# Mutating a minibinder against a Flammeovirga HIRAN domain-containing protein

The target, a HIRAN domain-containing protein from Flammeovirga: MVKPFTHSEEKDLLSNLSRTLLFEGFVAGFQYYSDKDTEWGIMRQPIKLVRNSANEYDEFATAVFAGNRMIGYVPREVSKSIAEKLESEEVIEAELVEVDPSAPDQKKVFFRIWNYHYEETI

The starting binder, a helical design of 84 residues: MDLEKLTLMELIQAAIDFFFRKFGDEFKKVKEKLMKVVAEIIAEPLEKAKKKGKSKKTLKKKAVAYGIGFYETGYLREIAEKLQ

Co-folded model of the target and the binder:
């Protein structure tokens, strides 16, 4: 039987967790991955970040997936910092914030990238 | 500490159980299945952290952080809907 966390440990786990916004903005290159069903299909899908270290144009590229469908990339201006975080032990979560079918393709998919972390002081 | 003697999977299960005790009321009907899926998703990044020498205490904290992140970003609800 796995021993449960002590009351003190539970308090520490809840009190010291925070998150830092690493990036918010539009998915890059969505126009090259969209088709007539893509916008509707991704509105209810979680997004996931997948490193693409073999990318010929950006060694720091990170693909953005909605479900199993690639929908673009993390923008180049933050690609190195995000890639470094993803290759670390940091807890990184992506969040789909909005899909706006009426916007230009470059502004259709808005997302955030969070780093969840603990402060190490008590 | 007893947690340092646990296998990685047992540590993950303990952290996920804590998370669901705290935040899991809305997922009550699928809790057991959802806990297993979440454990499977986070096992790989936690195994990588273990290989880099992170302590079991650190791995426990990361497992809880993953669960909270999944909850706050909506990912947990999307997984839960697929299990119903």
């Amino acid at each position: 039987m796995v021993k449960p966390f002590t009351h003190s440990e539970e308090k520490d786990l809840l009190s010291n967790l925070s998150r830092t916004l690493l990036f918010e903005g539009f998915v890059a290159g969505f126009q090259y991955y969209s088709d007539k069903d893509t916008e509707w299909g991704i509105m209810r899908q979680p997004i996931k970040l997948v490193r693409n270290s073999a990318n010929e144009y950006d060694e720091f590229a990170t693909a953005v997936f909605a479900g199993n469908r690639m929908i673009g990339y993390v923008p180049r201006e933050v690609s190195k910092s995000i890639a470094e975080k993803l290759e670390s032990e940091e807890v990184i979560e992506a969040e789909l914030v909005e899909v706006d079918p009426s916007a230009p393709d470059q502004k259709k998919v808005f997302f955030r990238i969070w780093n969840y972390h603990y402060e190490e002081t008590i | 500490m007893d947690l340092e003697k646990l296998t990685l999977m047992e540590l993950i299960q303990a952290a996920i159980d804590f998370f669901f005790r705290k935040f899991g009321d809305e997922f009550k009907k699928v809790k057991e299945k959802l806990m297993k899926v979440v454990a499977e998703i986070i096992a790989e990044p936690l195994e990588k952290a273990k290989k880099k020498g992170k302590s079991k205490k650190t791995l426990k904290k990361k497992a809880v952080a993953y669960g909270i992140g999944f909850y706050e970003t909506g990912y947990l609800r999307e997984i839960a809907e697929k299990l119903q």

The site takes in the target's N-terminal loop (V2, F5), the helix that follows (E10, L13, L14), neighboring strands (L17, R19, E93, E95, Y116, Y118) and loops bearing P46, E89 and V91. All structures and binding effects described here come from computation, and none is a laboratory measurement. Each variant is built on the running best and compared with it, beginning with the starting binder.

## T73E

T73E is worth a look, because it is predicted to impair binding severely. In the binder's third helix, T73 rests against target E95. The variant cannot be placed reliably on the target, so its contacts are unknown, but repulsion between the glutamates is a plausible cause. Threonine stays.

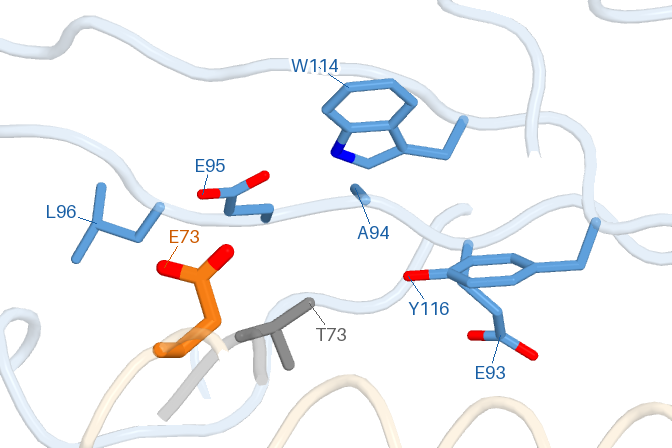
T73E near target E93, E95 and Y116, with the old side chain gray, the new one orange and target residues blue. Each close-up shows one of several predicted models, with close polar atoms joined by dashes; a bond that most other predictions lack is treated as absent in the text.

## E72R

When it comes to E72R, predicted binding gets far worse. Binder E72, also in helix 3, forms a salt bridge with target R19 and a hydrogen bond to target Y116. With arginine, no dependable binding arrangement emerges, probably because a positive charge now faces another. Glutamate is retained.

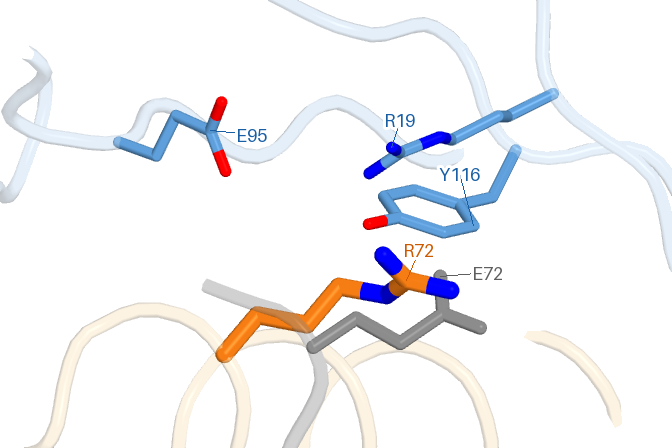
E72R with target R19, E95 and Y116.

## K60L+I68V

If K60L+I68V is introduced, the computed verdict is a large improvement. Both positions lie in helix 3. Binder K60 touches target F5, whereas leucine reaches target L13 as well; valine at 68 preserves isoleucine's contact with target L17. Nearby, binder M1 picks up target F5 and E9, while binder A15 and K61 lose target F5 and L13, respectively.

Leucine plausibly suits this nonpolar patch better than a charged lysine, but neither mutation is tested alone, so the credit belongs to the pair. This variant becomes the running best.

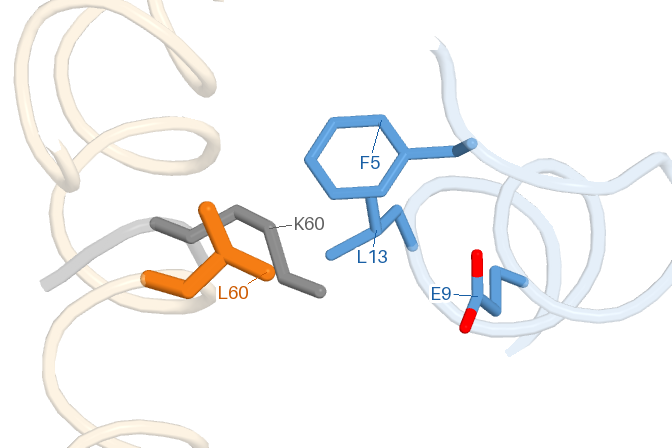
K60L with target F5, E9 and L13.

## F18M

F18M is probably indistinguishable from the running best in modelled affinity. From helix 1, either side chain lies against target F5, E10, L13 and L14, suggesting that a flexible hydrophobic chain can stand in for the ring. The binder keeps F18.

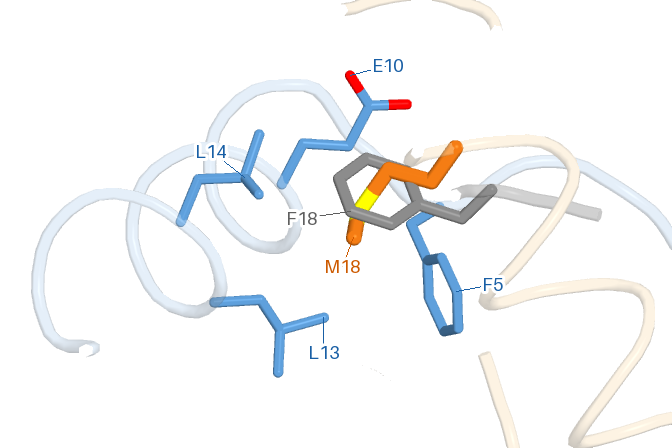
F18M with target F5, E10, L13 and L14.

## K52Y

Variant K52Y, modelled against the target, shows essentially no change in affinity. In helix 2, lysine's salt bridge with target E89 gives way to tyrosine packing against the same residue. The packing may compensate, or the bridge may contribute little. Lysine remains.

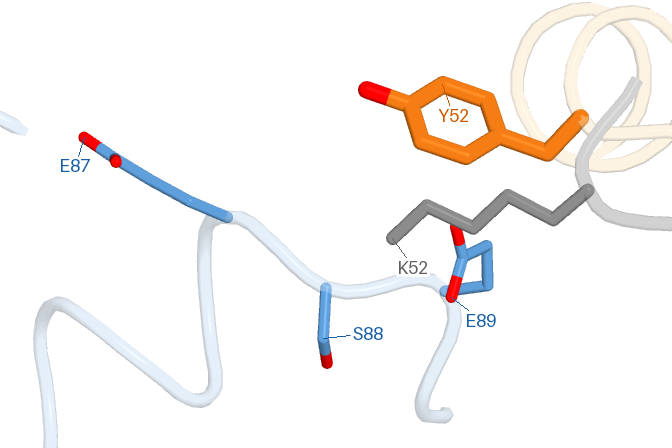
K52Y with target E87, S88 and E89.

## E10F+L60W

For predicted binding, E10F+L60W is very harmful. The binder's E10, in helix 1, only grazes target V2, and phenylalanine there finds no lasting partner. Tryptophan at 60 retains target F5 and L13 and adds target P4, but binder M1 and F18 both lose touch with target F5.

The bulky indole may crowd its neighbors, although the two mutations cannot be judged separately. Neither is carried forward.

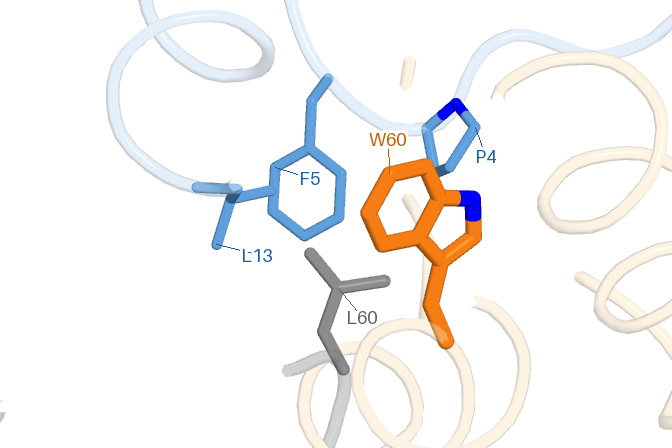
L60W with target P4, F5 and L13.

## A49T

A49T merits a look, because it hardly moves predicted binding. In helix 2, alanine touches target E89, and threonine hydrogen-bonds to it. Such a bond may only repay the cost of taking both groups away from water. The running best is unchanged.

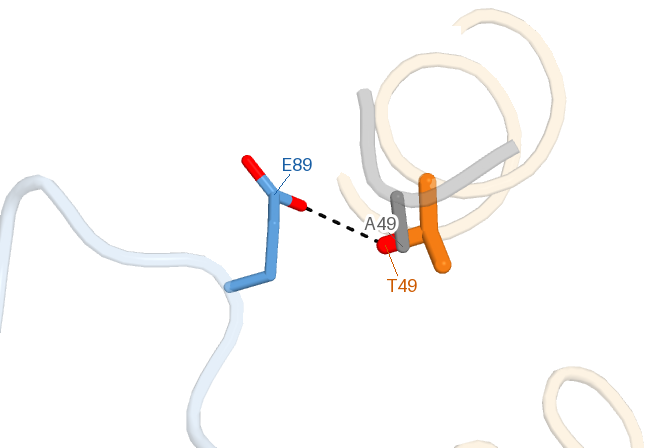
A49T with target E89.

## F18L

As for F18L, computed binding stays about where it is. Leucine in helix 1 meets the same target residues as phenylalanine: F5, E10, L13 and L14. Together with F18M, this suggests that hydrophobic coverage is enough here, without aromatic character. The mutation is set aside.

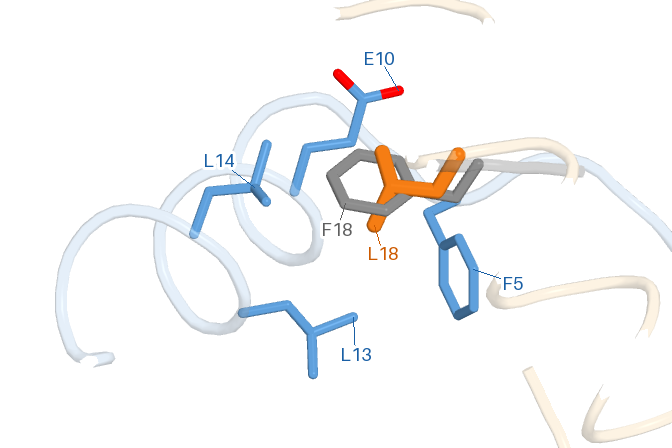
F18L with target F5, E10, L13 and L14.

## K22Y

With K22Y introduced, the expected verdict is no appreciable change. In the running best, K22 of helix 1 forms a salt bridge with target E10. Tyrosine hydrogen-bonds to that glutamate and leans on target L14, apparently an even trade. Lysine stays.

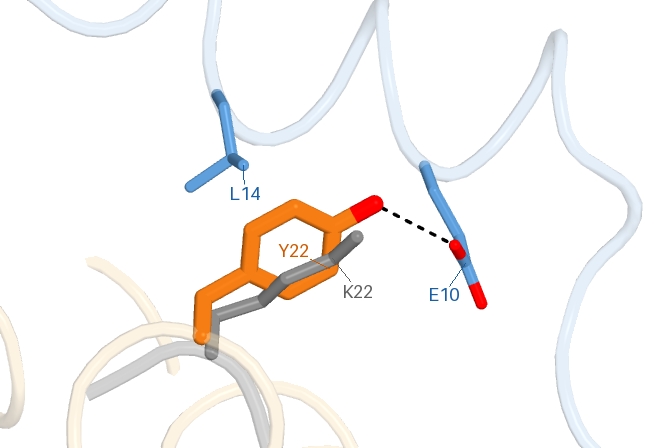
K22Y with target E10 and L14.

## P45R

P45R is predicted to bind more tightly than the running best. Proline in helix 2 has no consistent contact with the target, whereas arginine forms a salt bridge with target E93. A long, positive side chain suits this acidic strand, and removing proline may also steady the helix. The mutation joins the running best.

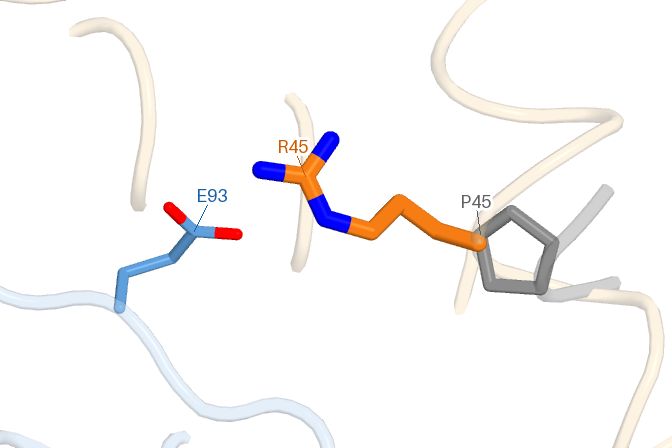
P45R with target E93, the old binder superimposed on the new pose.

## E78K

Variant E78K, assessed against the target, gives a predicted gain in affinity. In helix 4, glutamate touches only target P46. Lysine lies along target R44, Q45 and P46 and hydrogen-bonds to the backbone of target M43 and Q45. Binder I79 and K82 also come to rest on target P46, with K82 hydrogen-bonding to target Q45.

The likely explanation is that lysine can donate hydrogen bonds to backbone carbonyls, which glutamate's carboxylate cannot. This mutation is carried forward.

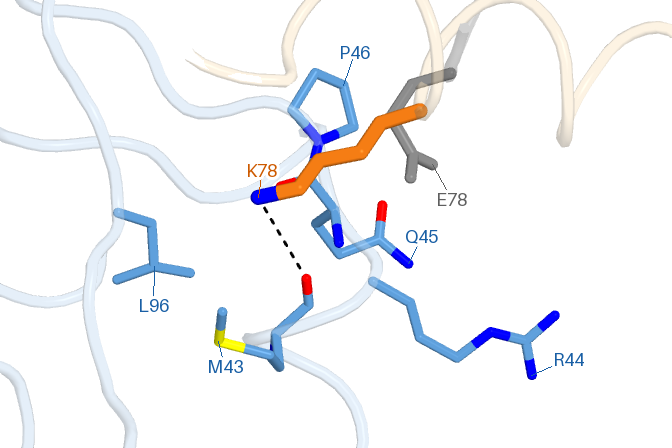
E78K with target M43, R44, Q45 and P46.

## E72D

For modelled binding, E72D is inconsequential. The shorter acid in helix 3 gives up the salt bridge with target R19, but keeps the hydrogen bond to target Y116 and packs against that residue. The bridge therefore seems dispensable, and the penalty for E72R more likely reflects positive charge or bulk. E72 remains in the binder.

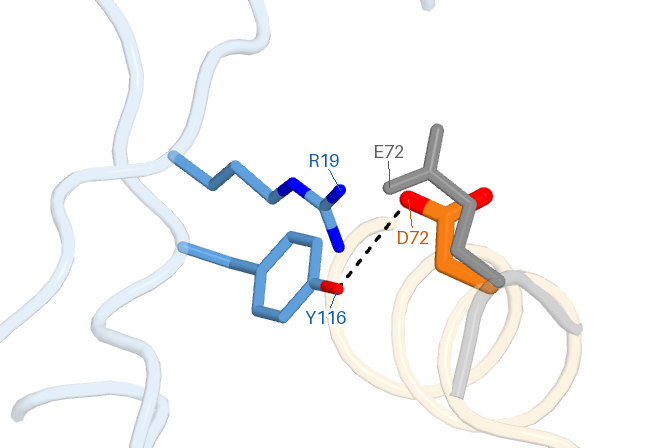
E72D with target R19 and Y116.

## E81D

E81D deserves a look, because it leaves predicted binding much the same. Glutamate in helix 4 only brushes target R44, and aspartate makes no sustained contact, so there appears to be little to lose. The mutation is not adopted.

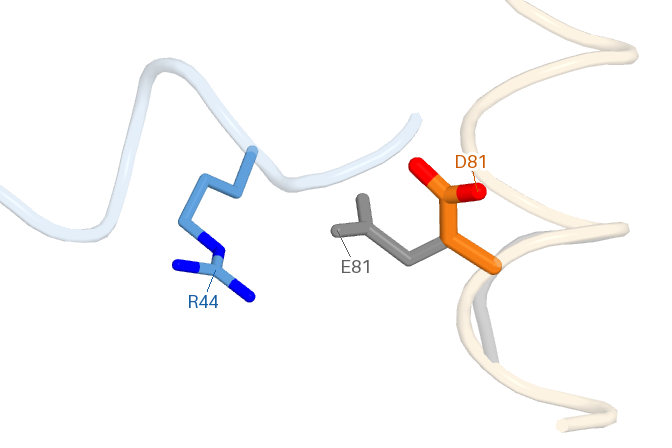
E81D with target R44.

## M1Q

In the case of M1Q, expected binding holds steady. At the binder's N-terminus, methionine touches target V2, K3 and F5; glutamine keeps V2 and K3 but loses F5. That contact seems to add little from this position. Methionine is retained.

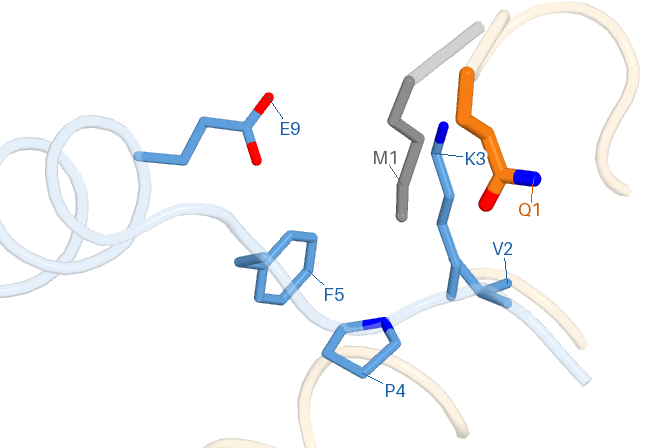
M1Q with target V2, K3, P4, F5 and E9.

## V68E+K78S

If V68E+K78S is introduced, the predicted verdict is impairment. Glutamate in helix 3 still meets target L17, as valine does, but brings a charge to a nonpolar surface. Serine in helix 4 touches only target P46, forfeiting lysine's backbone hydrogen bonds. Binder I79 and K82 lose target P46, and binder L60 loses target L13. Either mutation could be responsible, and neither is kept.

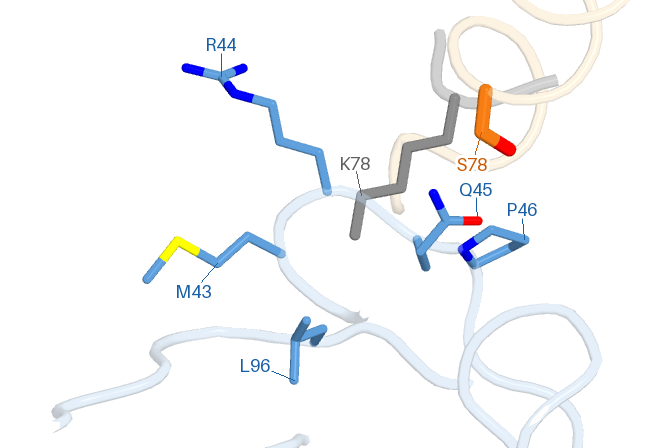
K78S with target M43, R44, Q45 and P46.

## K78Q

K78Q is predicted to bind more loosely than the running best. Glutamine still touches target Q45 and P46, but hydrogen-bonds to the backbone of target R44 instead of M43 and Q45, and binder I79 slips off target P46. This isolated change suggests that lysine's charge or reach matters beyond the ability to donate a hydrogen bond. Lysine stays.

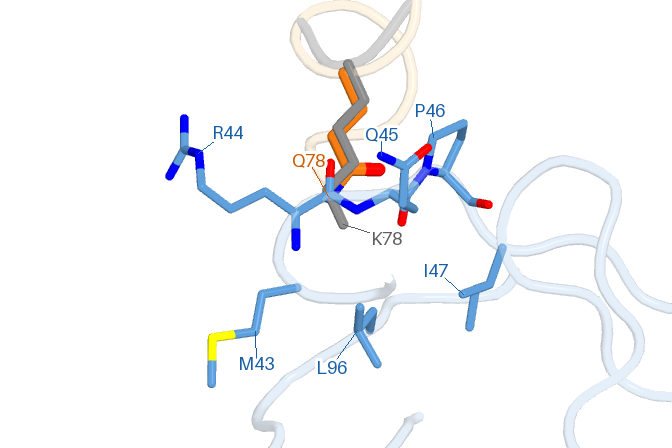
K78Q with target M43, R44, Q45, P46 and I47.

## G69A

Variant G69A, computed against the target, shows no real change in affinity. Glycine in helix 3 scarcely reaches target Y116, while alanine rests against target E93 and Y116. A methyl group seems to fit, but the contacts do not explain why it brings no benefit. Glycine is retained.

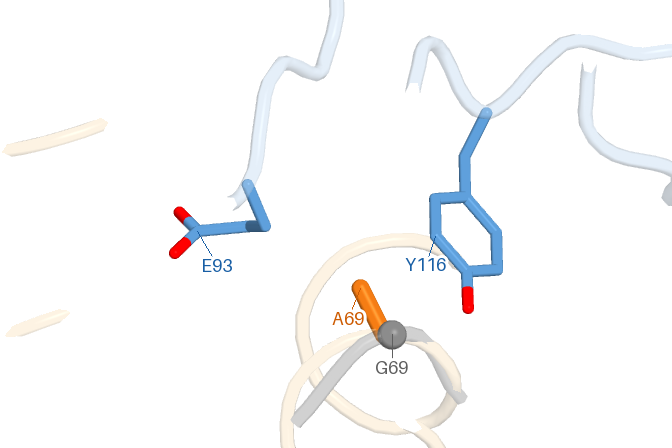
G69A with target E93 and Y116.

## K60L+I68V+P45R+E78K

The best design overall carries these four mutations and is predicted to bind far better than the starting binder.

Its sequence: MDLEKLTLMELIQAAIDFFFRKFGDEFKKVKEKLMKVVAEIIAERLEKAKKKGKSKKTLLKKAVAYGVGFYETGYLRKIAEKLQ

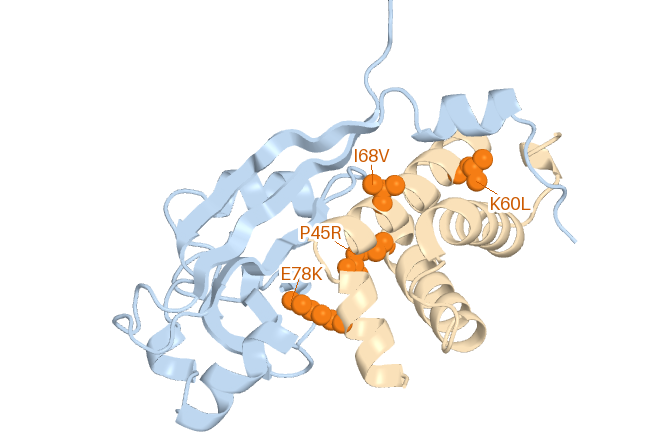
The final complex, with the target pale blue, the binder pale orange and the side chains changed by K60L+I68V+P45R+E78K as orange spheres.

## What this target wants from a binder

The predictions favor moderately sized hydrophobic side chains over target F5, L13, L14 and L17. Binder position 18 accepts phenylalanine, methionine or leucine, and leucine at 60 with valine at 68 is favored as a pair. Tryptophan at 60 and glutamate at 68 warrant caution, though each appears only in a double mutant.

Around this patch, the predictions favor arginine at binder position 45, facing target E93, and lysine at 78, facing the backbone of target M43 and Q45. Binder position 72 does well with either acid beside target R19 and Y116, and position 73 with threonine beside target E95. The substitutions to avoid are arginine at 72, glutamate at 73, and glutamate or glutamine at 78. The mutations tried at binder positions 1, 22, 49, 52, 69 and 81 make little predicted difference, even where they add a contact.